Client: The target is a GlxA family transcriptional regulator from Sinorhizobium: MFLKRPGGQTQFSTLLAGQIAQKTPIRAAQDFVPDNLAADLTVAALAKRVGMSERNFSRQFKQEVGMTPADYVESMRLEAGRRLSEDTSIPLKKIAIDIGFSDDVAFRRSFARRFGTSPAAYRRSFGS

The starting minibinder is: MSVFELVSLAQDALDIFVQTGGNREAYRYFRFALRELRRQAPDMPHIQRFAAHQERRMEEARAA

This is the structural model for those sequences.
Amino acid sequence: MFLKRPGGQTQFSTLLAGQIAQKTPIRAAQDFVPDNLAADLTVAALAKRVGMSERNFSRQFKQEVGMTPADYVESMRLEAGRRLSEDTSIPLKKIAIDIGFSDDVAFRRSFARRFGTSPAAYRRSFGS
Amino acid sequence: MSVFELVSLAQDALDIFVQTGGNREAYRYFRFALRELRRQAPDMPHIQRFAAHQERRMEEARAA
């Protein structure tokens, strides 16, 4: 069962607005990533964004999230790439750039390493 | 909800659960987010690792 759209997510936020924790620096950095996949998301950039040393940022990030910042960023980028490959006809070279890879080759290599198949093959086998 | 939104929901719900000393609604949304993450991304090890990690954090918070 999924949340009902007309009130599910919004109702949760509204009911808990006075209870929403001040975001930790880690949560602030984490929330920035999926909305800014093409930005500079290196550990240095993320740590600077939230005013932390790289060492403390990386340690606390792994403690809260369960993976390194670099692994998280790559995972979010590749998940976005998977979704776009599946749900759209956007050229794969454009997808690579839109989600923050330097070029199509880097995207295809990382995608294949993570998912076991190329983005093109994935799109053909899943989408129609 | 996207995987991105579900990740955020799970962590928000956990944080609120801890801060409120066990809010039932926060726990309910946490369970929903983890269930959906496991359902939508069964073959994504990093997402499954995230979900397992958050579940351990919730269990620790409930035991405290």

Consultant: Every structure and binding outcome here comes from computation, with no experimental measurement behind it.

Client: The first trial changes the binder's phenylalanine 50 to tryptophan. Does it outperform the starting design?

Consultant: No, it is predicted to do far worse. Phe50, in the third helix, rests against the target's Val65, while the variant has no reliable docked structure. The larger ring may not fit. The starting design remains the incumbent, our best so far.

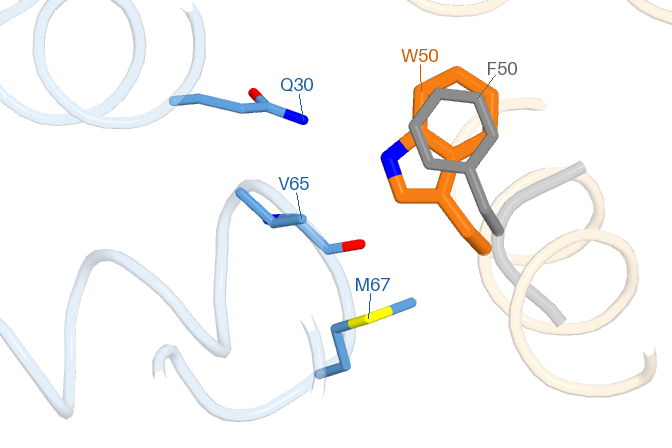
Phenylalanine 50 to tryptophan near the target's Val65 and Met67, with the old side chain gray, the new one orange and target residues blue. Only one of the repeated predictions is pictured each time, with dashes for its possible hydrogen bonds; the text counts only contacts that most of the models share.

Client: Does combining valine 7 to lysine, serine 8 to asparagine and glutamine 54 to methionine enhance affinity?

Consultant: No, predicted affinity is diminished, and the docking is uncertain. Val7 and Ser8 only graze the target, but Gln54 hydrogen bonds to the backbone of its Glu64. Methionine's side chain cannot do that, although any of the swaps could be responsible.

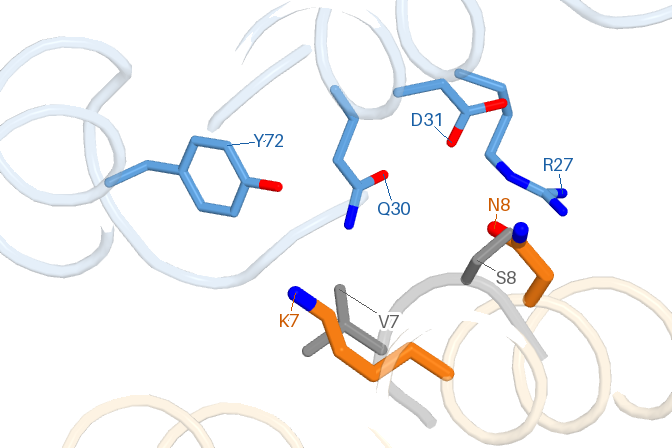
Valine 7 to lysine and serine 8 to asparagine, with the target's Arg27, Gln30, Asp31 and Tyr72.

Client: Will alanine 41 to serine with histidine 46 to glutamine bind worse?

Consultant: No, better, by prediction, so both enter the incumbent. Ser41, in a loop, brushes the target's Glu79 and Arg82, where alanine had no lasting contact. Gln46 keeps histidine's hydrogen bond to the target's Arg114 and its packing on Met67 and Asp71, but leaves Ser75. These small changes don't clearly explain the gain.

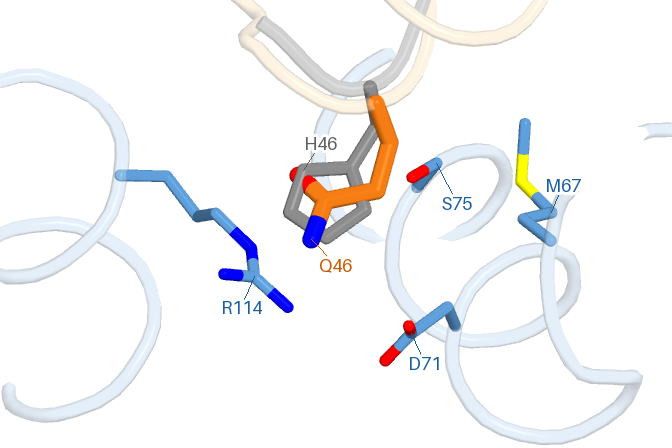
Histidine 46 to glutamine among the target's Met67, Asp71, Ser75 and Arg114.

Client: Any benefit from phenylalanine 4 to tyrosine with phenylalanine 50 to arginine?

Consultant: None. The pair is a large predicted liability, leaving no trustworthy complex. Phe4, in the first helix, lies against the target's Asp31, Pro34 and Met76. Adding a hydroxyl there could hurt, as could placing a charge beside the target's nonpolar Val65.

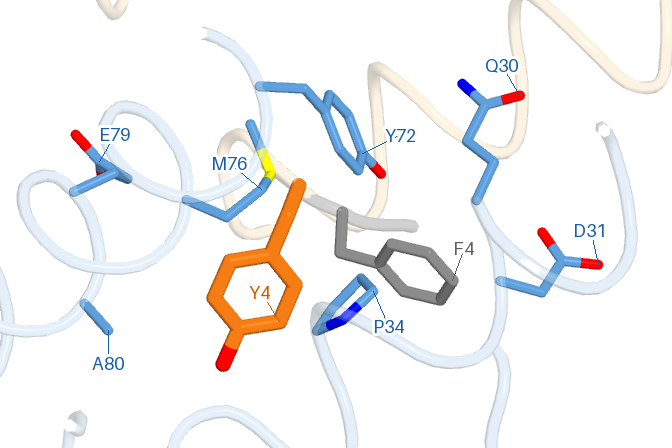
Phenylalanine 4 to tyrosine near the target's Asp31, Pro34 and Met76.

Client: Is a variant with serine 8 to aspartate, glutamine 19 to threonine and glutamate 25 to aspartate worth synthesizing for tighter binding?

Consultant: No, it is expected to bind worse. Asp8 replaces a hydrogen bond to the target's Arg27 with salt bridges to Lys23 and Arg27, but sits near the like-charged Asp31. The shorter Thr19 and Asp25 lose, respectively, a hydrogen bond to the target's Gln19 and a salt bridge to its Arg5. Those costs may outweigh the new bridges.

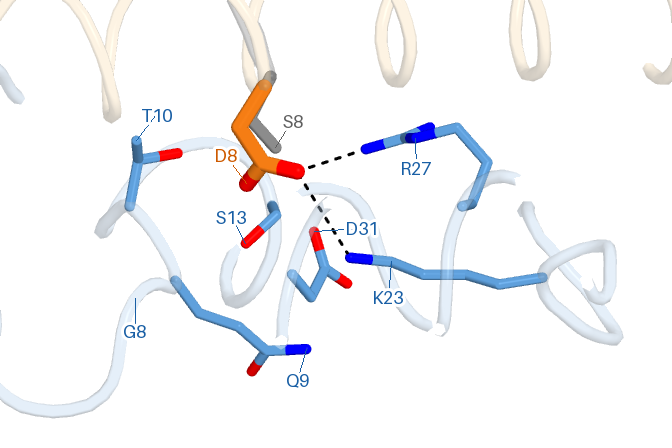
Serine 8 to aspartate beside the target's Lys23, Arg27 and Asp31.

Client: If I introduce phenylalanine 50 to methionine and arginine 57 to phenylalanine, does binding go down?

Consultant: Yes, predicted binding drops sharply, with no dependable pose. Methionine offers the target's Val65 a more flexible partner, and phenylalanine cannot reproduce Arg57's hydrogen bond to the target's Glu64 backbone. Either could loosen the third helix's hold.

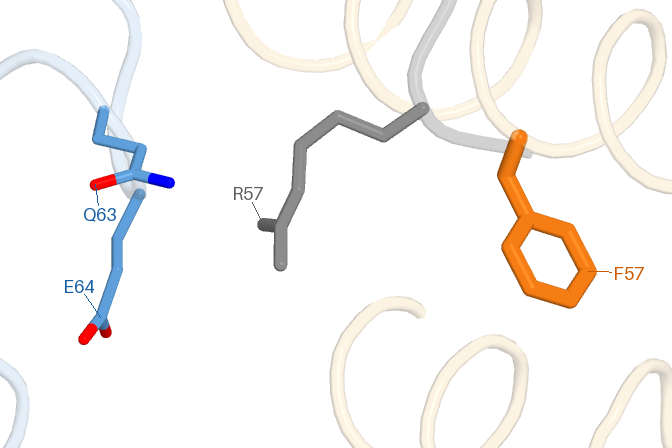
Arginine 57 to phenylalanine, laid onto the earlier design's pose, near the target's Gln63 and Glu64.

Client: Do threonine 20 to glycine, glutamine 40 to isoleucine and serine 41 to phenylalanine together outperform the incumbent?

Consultant: No, they underperform in the prediction. Position 20 has no stable contact either way, Ile40 loses a faint touch on the target's Arg82, and Phe41 only skims Glu79 and Arg82, as serine did. The contacts explain little, though glycine can destabilize a helix.

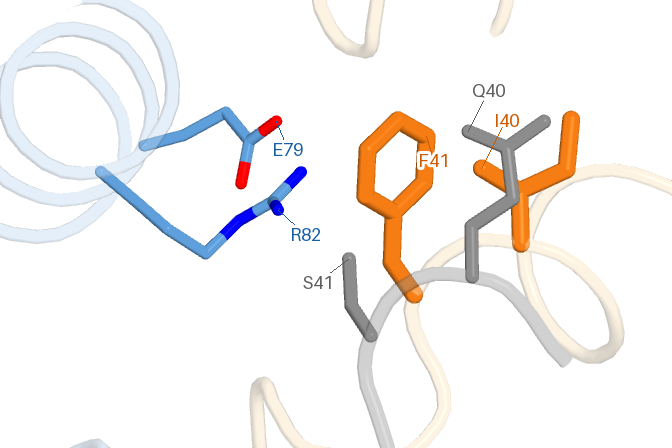
Glutamine 40 to isoleucine and serine 41 to phenylalanine, with the target's Glu79 and Arg82.

Client: Does serine 8 to glutamate alone enhance affinity?

Consultant: No, computed affinity is diminished. Glu8 gains a salt bridge to the target's Lys23, but gives up the hydrogen bond to Arg27 and approaches Asp31. As with aspartate, this patch of mixed charges seems to suit a small, neutral side chain better.

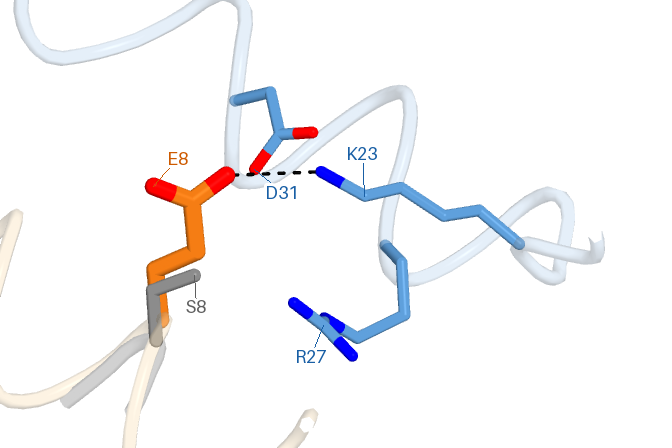
Serine 8 to glutamate beside the target's Lys23, Arg27 and Asp31.

Client: Will aspartate 43 to proline with phenylalanine 50 to asparagine bind worse?

Consultant: Yes, far worse by prediction, and no convincing complex emerges. Proline cannot keep Asp43's salt bridge to the target's Arg82, and polar asparagine is probably a poor partner for the target's Val65. Their effects can't be separated.

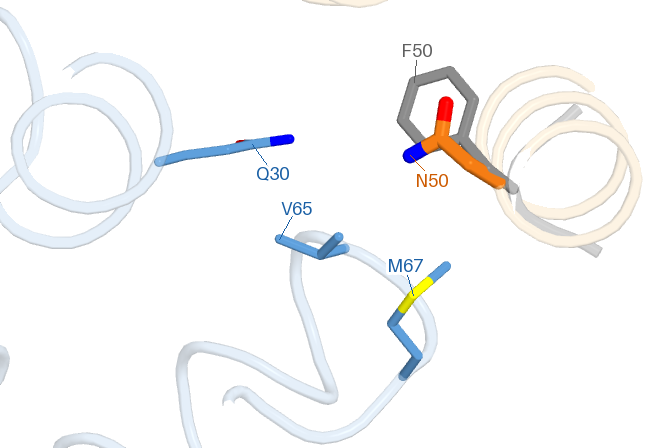
Phenylalanine 50 to asparagine near the target's Val65 and Met67.

Client: Any benefit from tyrosine 29 to glutamine?

Consultant: Yes, a predicted benefit, and it joins the incumbent. Both residues pack from the second helix onto the target's Phe12. Elsewhere, the binder's Asn23 gains a hydrogen bond to the target's Gln11, and the binder's Phe4 reaches the target's Gln30. A slimmer side chain may let the surfaces settle together.

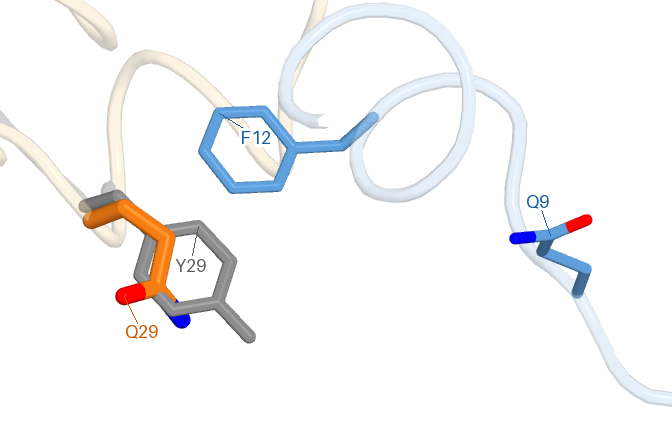
Tyrosine 29 to glutamine beside the target's Gln9 and Phe12.

Client: Is asparagine 23 to tyrosine with histidine 53 to tyrosine worth synthesizing?

Consultant: No, it is expected to bind far worse. Tyr23 trades the hydrogen bond to the target's Gln11 for packing on Phe2. Tyr53 keeps histidine's contacts with the target's Gln63, Val65 and Gly66, but the binder's Arg49 loses its salt bridge to the target's Asp71. With other contacts gained, the size of the drop is hard to explain.

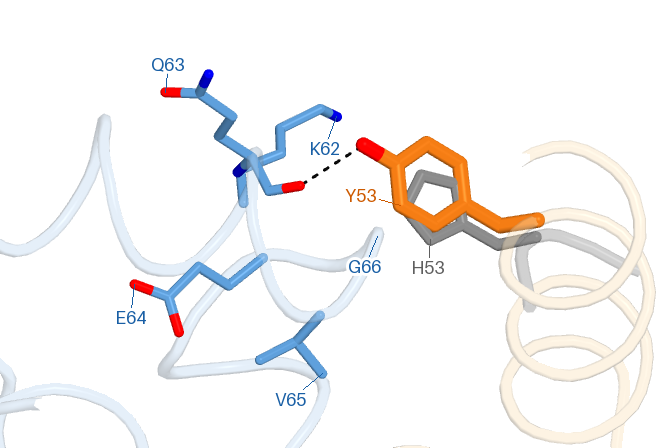
Histidine 53 to tyrosine along the target's Gln63, Val65 and Gly66.

Client: If I introduce phenylalanine 4 to proline, methionine 44 to phenylalanine and alanine 52 to glutamate, does binding go down?

Consultant: No, predicted binding goes up, and all three carry forward. Pro4 keeps the target's Pro34, leaves Gln30 and Asp31, and picks up Met76. Proline is well tolerated at the start of a helix and may fit this nonpolar patch snugly. Phe44 contacts the target's Ser75, Glu79 and Phe115 just as methionine did, and position 52 stays clear of the target. No single swap can take the credit.

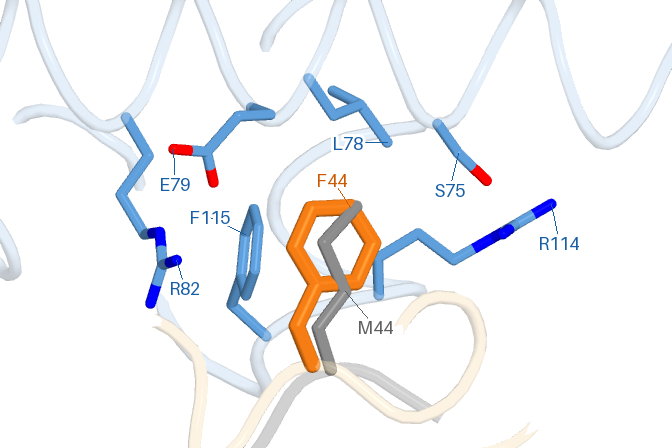
Methionine 44 to phenylalanine near the target's Ser75, Glu79 and Phe115.

Client: Does valine 7 to methionine with phenylalanine 44 to aspartate outperform the incumbent?

Consultant: Yes, it outperforms in the prediction and becomes the incumbent. The longer Met7 packs against the target's Tyr72 and Met76, where valine only grazed Gln30 and Tyr72. From its loop, Asp44 keeps the target's Phe115 and forms a salt bridge with Arg114, although the binder's Gln46 loses its hydrogen bond to that arginine. Both the packing and the charge pairing plausibly help.

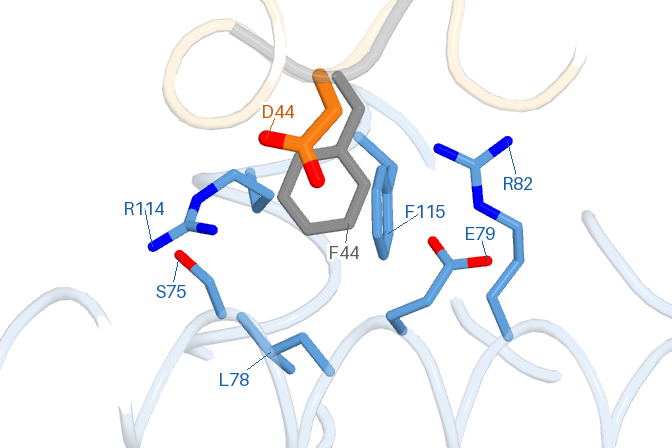
Phenylalanine 44 to aspartate near the target's Glu79, Arg114 and Phe115.

Client: Does asparagine 23 to serine with glutamine 46 to histidine enhance affinity?

Consultant: No, predicted affinity is comparable, so the incumbent stays. Ser23 loses the hydrogen bond to the target's Gln11, while His46 keeps contact with the target's Arg114 and adds Asp71. The changes may cancel, or neither may matter much.

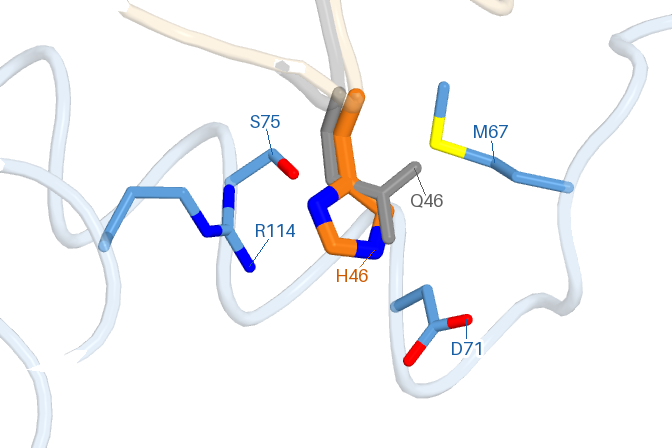
Glutamine 46 to histidine near the target's Asp71 and Arg114.

Client: Will proline 4 to leucine bind worse?

Consultant: Yes, worse, by prediction. Leucine still touches the target's Pro34 but loses Met76, and hydrogen bonds to the target's Arg27, Gln11 and Arg82 disappear elsewhere. Such scattered losses suggest that the larger residue shifts how the binder sits.

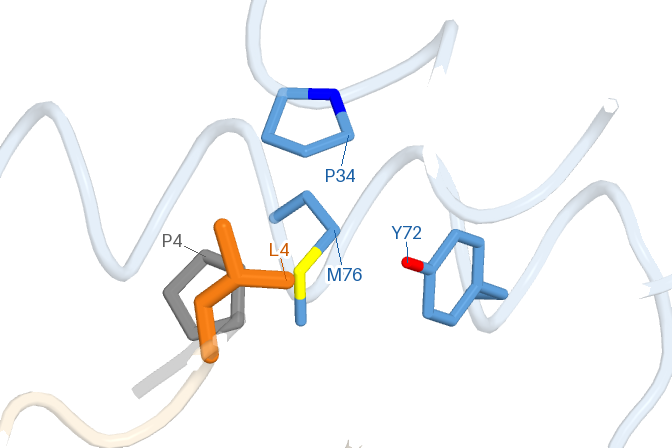
Proline 4 to leucine beside the target's Pro34 and Met76.

Client: Any benefit from serine 2 to tyrosine with threonine 20 to leucine?

Consultant: No predicted benefit and no harm, so neither is kept. Tyr2 newly reaches the target's Arg83, and Leu20 firms up a glancing contact with the target's Gln11 and Leu15. The binder's Asn23 loses its hydrogen bond, however. Extra packing at these edges seems to buy little.

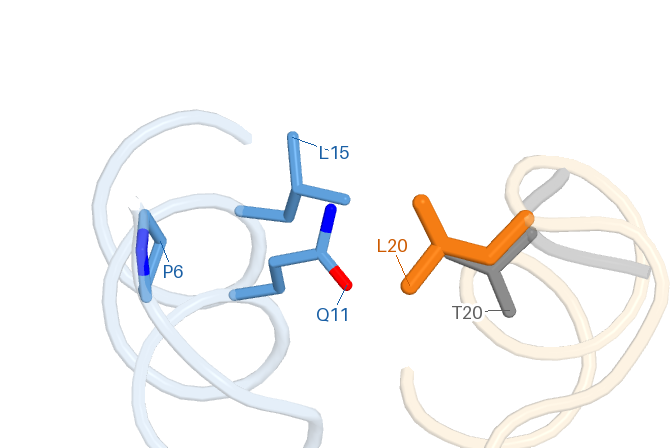
Threonine 20 to leucine beside the target's Gln11 and Leu15.

Client: Is leucine 9 to histidine with phenylalanine 50 to leucine worth synthesizing?

Consultant: Probably not, since predicted binding looks unchanged. His9 packs more fully on the target's Phe12, and Leu50 keeps Val65 while adding Met67 and Tyr72. Meanwhile the binder's Met7 loses its packing, perhaps offsetting those gains. The incumbent stands, but in this pairing position 50 tolerates a branched hydrophobic residue.

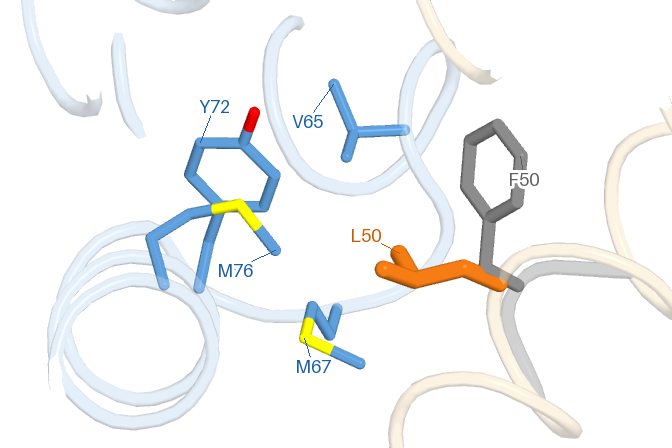
Phenylalanine 50 to leucine among the target's Val65, Met67 and Tyr72.

Client: If I introduce glutamine 19 to glutamate and glutamine 54 to arginine, does binding go down?

Consultant: Yes, it drops steeply in the prediction. Position 19 is in marginal contact either way, and Arg54 keeps the hydrogen bond to the target's Glu64 backbone. But the binder's Arg57 moves its bond from the target's Glu64 to Gln63, and the binder's His53 comes off the target's Val65. The longer, charged arginine may disturb its neighbors, though glutamate could contribute.

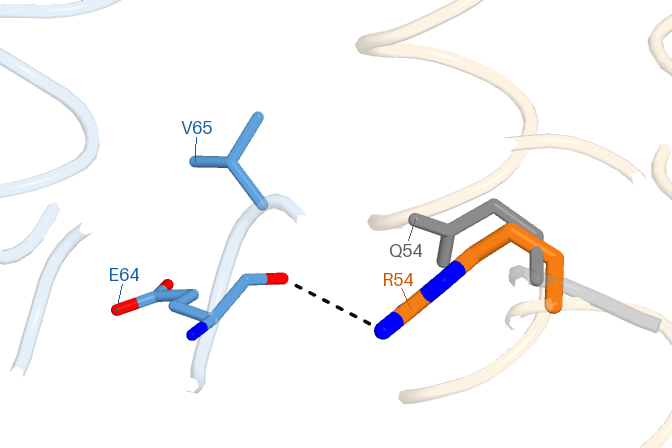
Glutamine 54 to arginine beside the target's Glu64 and Val65.

Client: Does proline 4 to methionine with aspartate 44 to glutamine outperform the incumbent?

Consultant: No, it is predicted to underperform. Met4 keeps the target's Pro34 and Met76. Gln44 stays on the target's Phe115 but exchanges the Arg114 salt bridge for a hydrogen bond to Glu79. Losing the charge pair may hurt, as may losing proline.

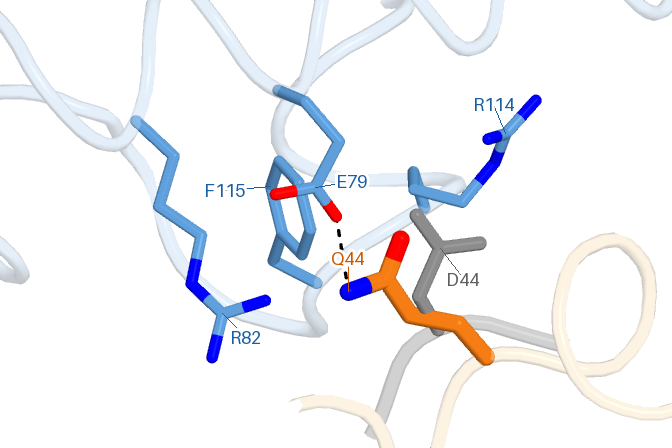
Aspartate 44 to glutamine near the target's Glu79, Arg114 and Phe115.

Client: Which design is best overall?

Consultant: The incumbent, carrying Pro4, Met7, Gln29, Ser41, Asp44, Gln46 and Glu52. It is predicted to bind far better than the starting design, with a confidently modelled interface.

Its sequence is: MSVPELMSLAQDALDIFVQTGGNREAYRQFRFALRELRRQSPDDPQIQRFAEHQERRMEEARAA

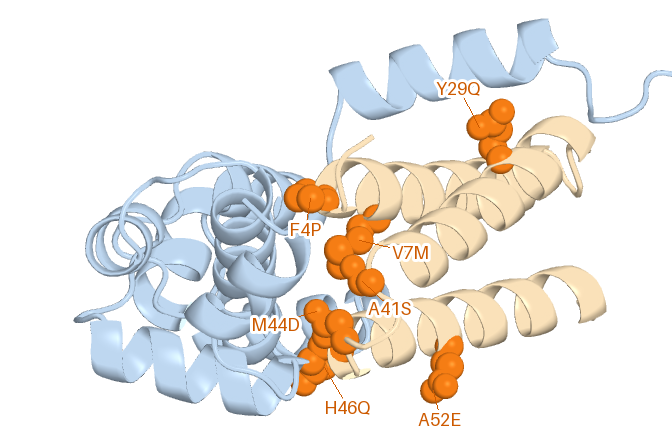
The whole final complex, with the target pale blue, the binder pale orange and side chains that differ from the start as orange spheres.

Client: What does this target want from a binder?

Consultant: On the binder's first helix, the predictions favor compact proline at 4 and hydrophobic methionine at 7, covering the target's Pro34, Tyr72 and Met76. They favor small, neutral serine at 8, which hydrogen bonds to the target's Arg27 and Asp31. The binder's Asp12 also pairs with that arginine, and its Ile16 covers the target's Phe12, Leu15 and Leu16, though neither was varied.

On the second helix, glutamine at 29 is favored over tyrosine against the target's Phe12. In the following loop, aspartate at 44 complements the target's Arg114, though it arrived together with Met7.

The third helix appears most sensitive. The predictions favor phenylalanine, or possibly leucine, at 50 against the target's Val65, with the binder's His53, Gln54 and Arg57 hydrogen bonding to the backbone of the target's Gln63 and Glu64.

They disfavor tryptophan at 50, leucine at 4 and negative charge at 8. With less certainty, because those swaps came in combinations, they also argue against methionine or polar residues at 50 and against replacing the third helix's hydrogen bond donors.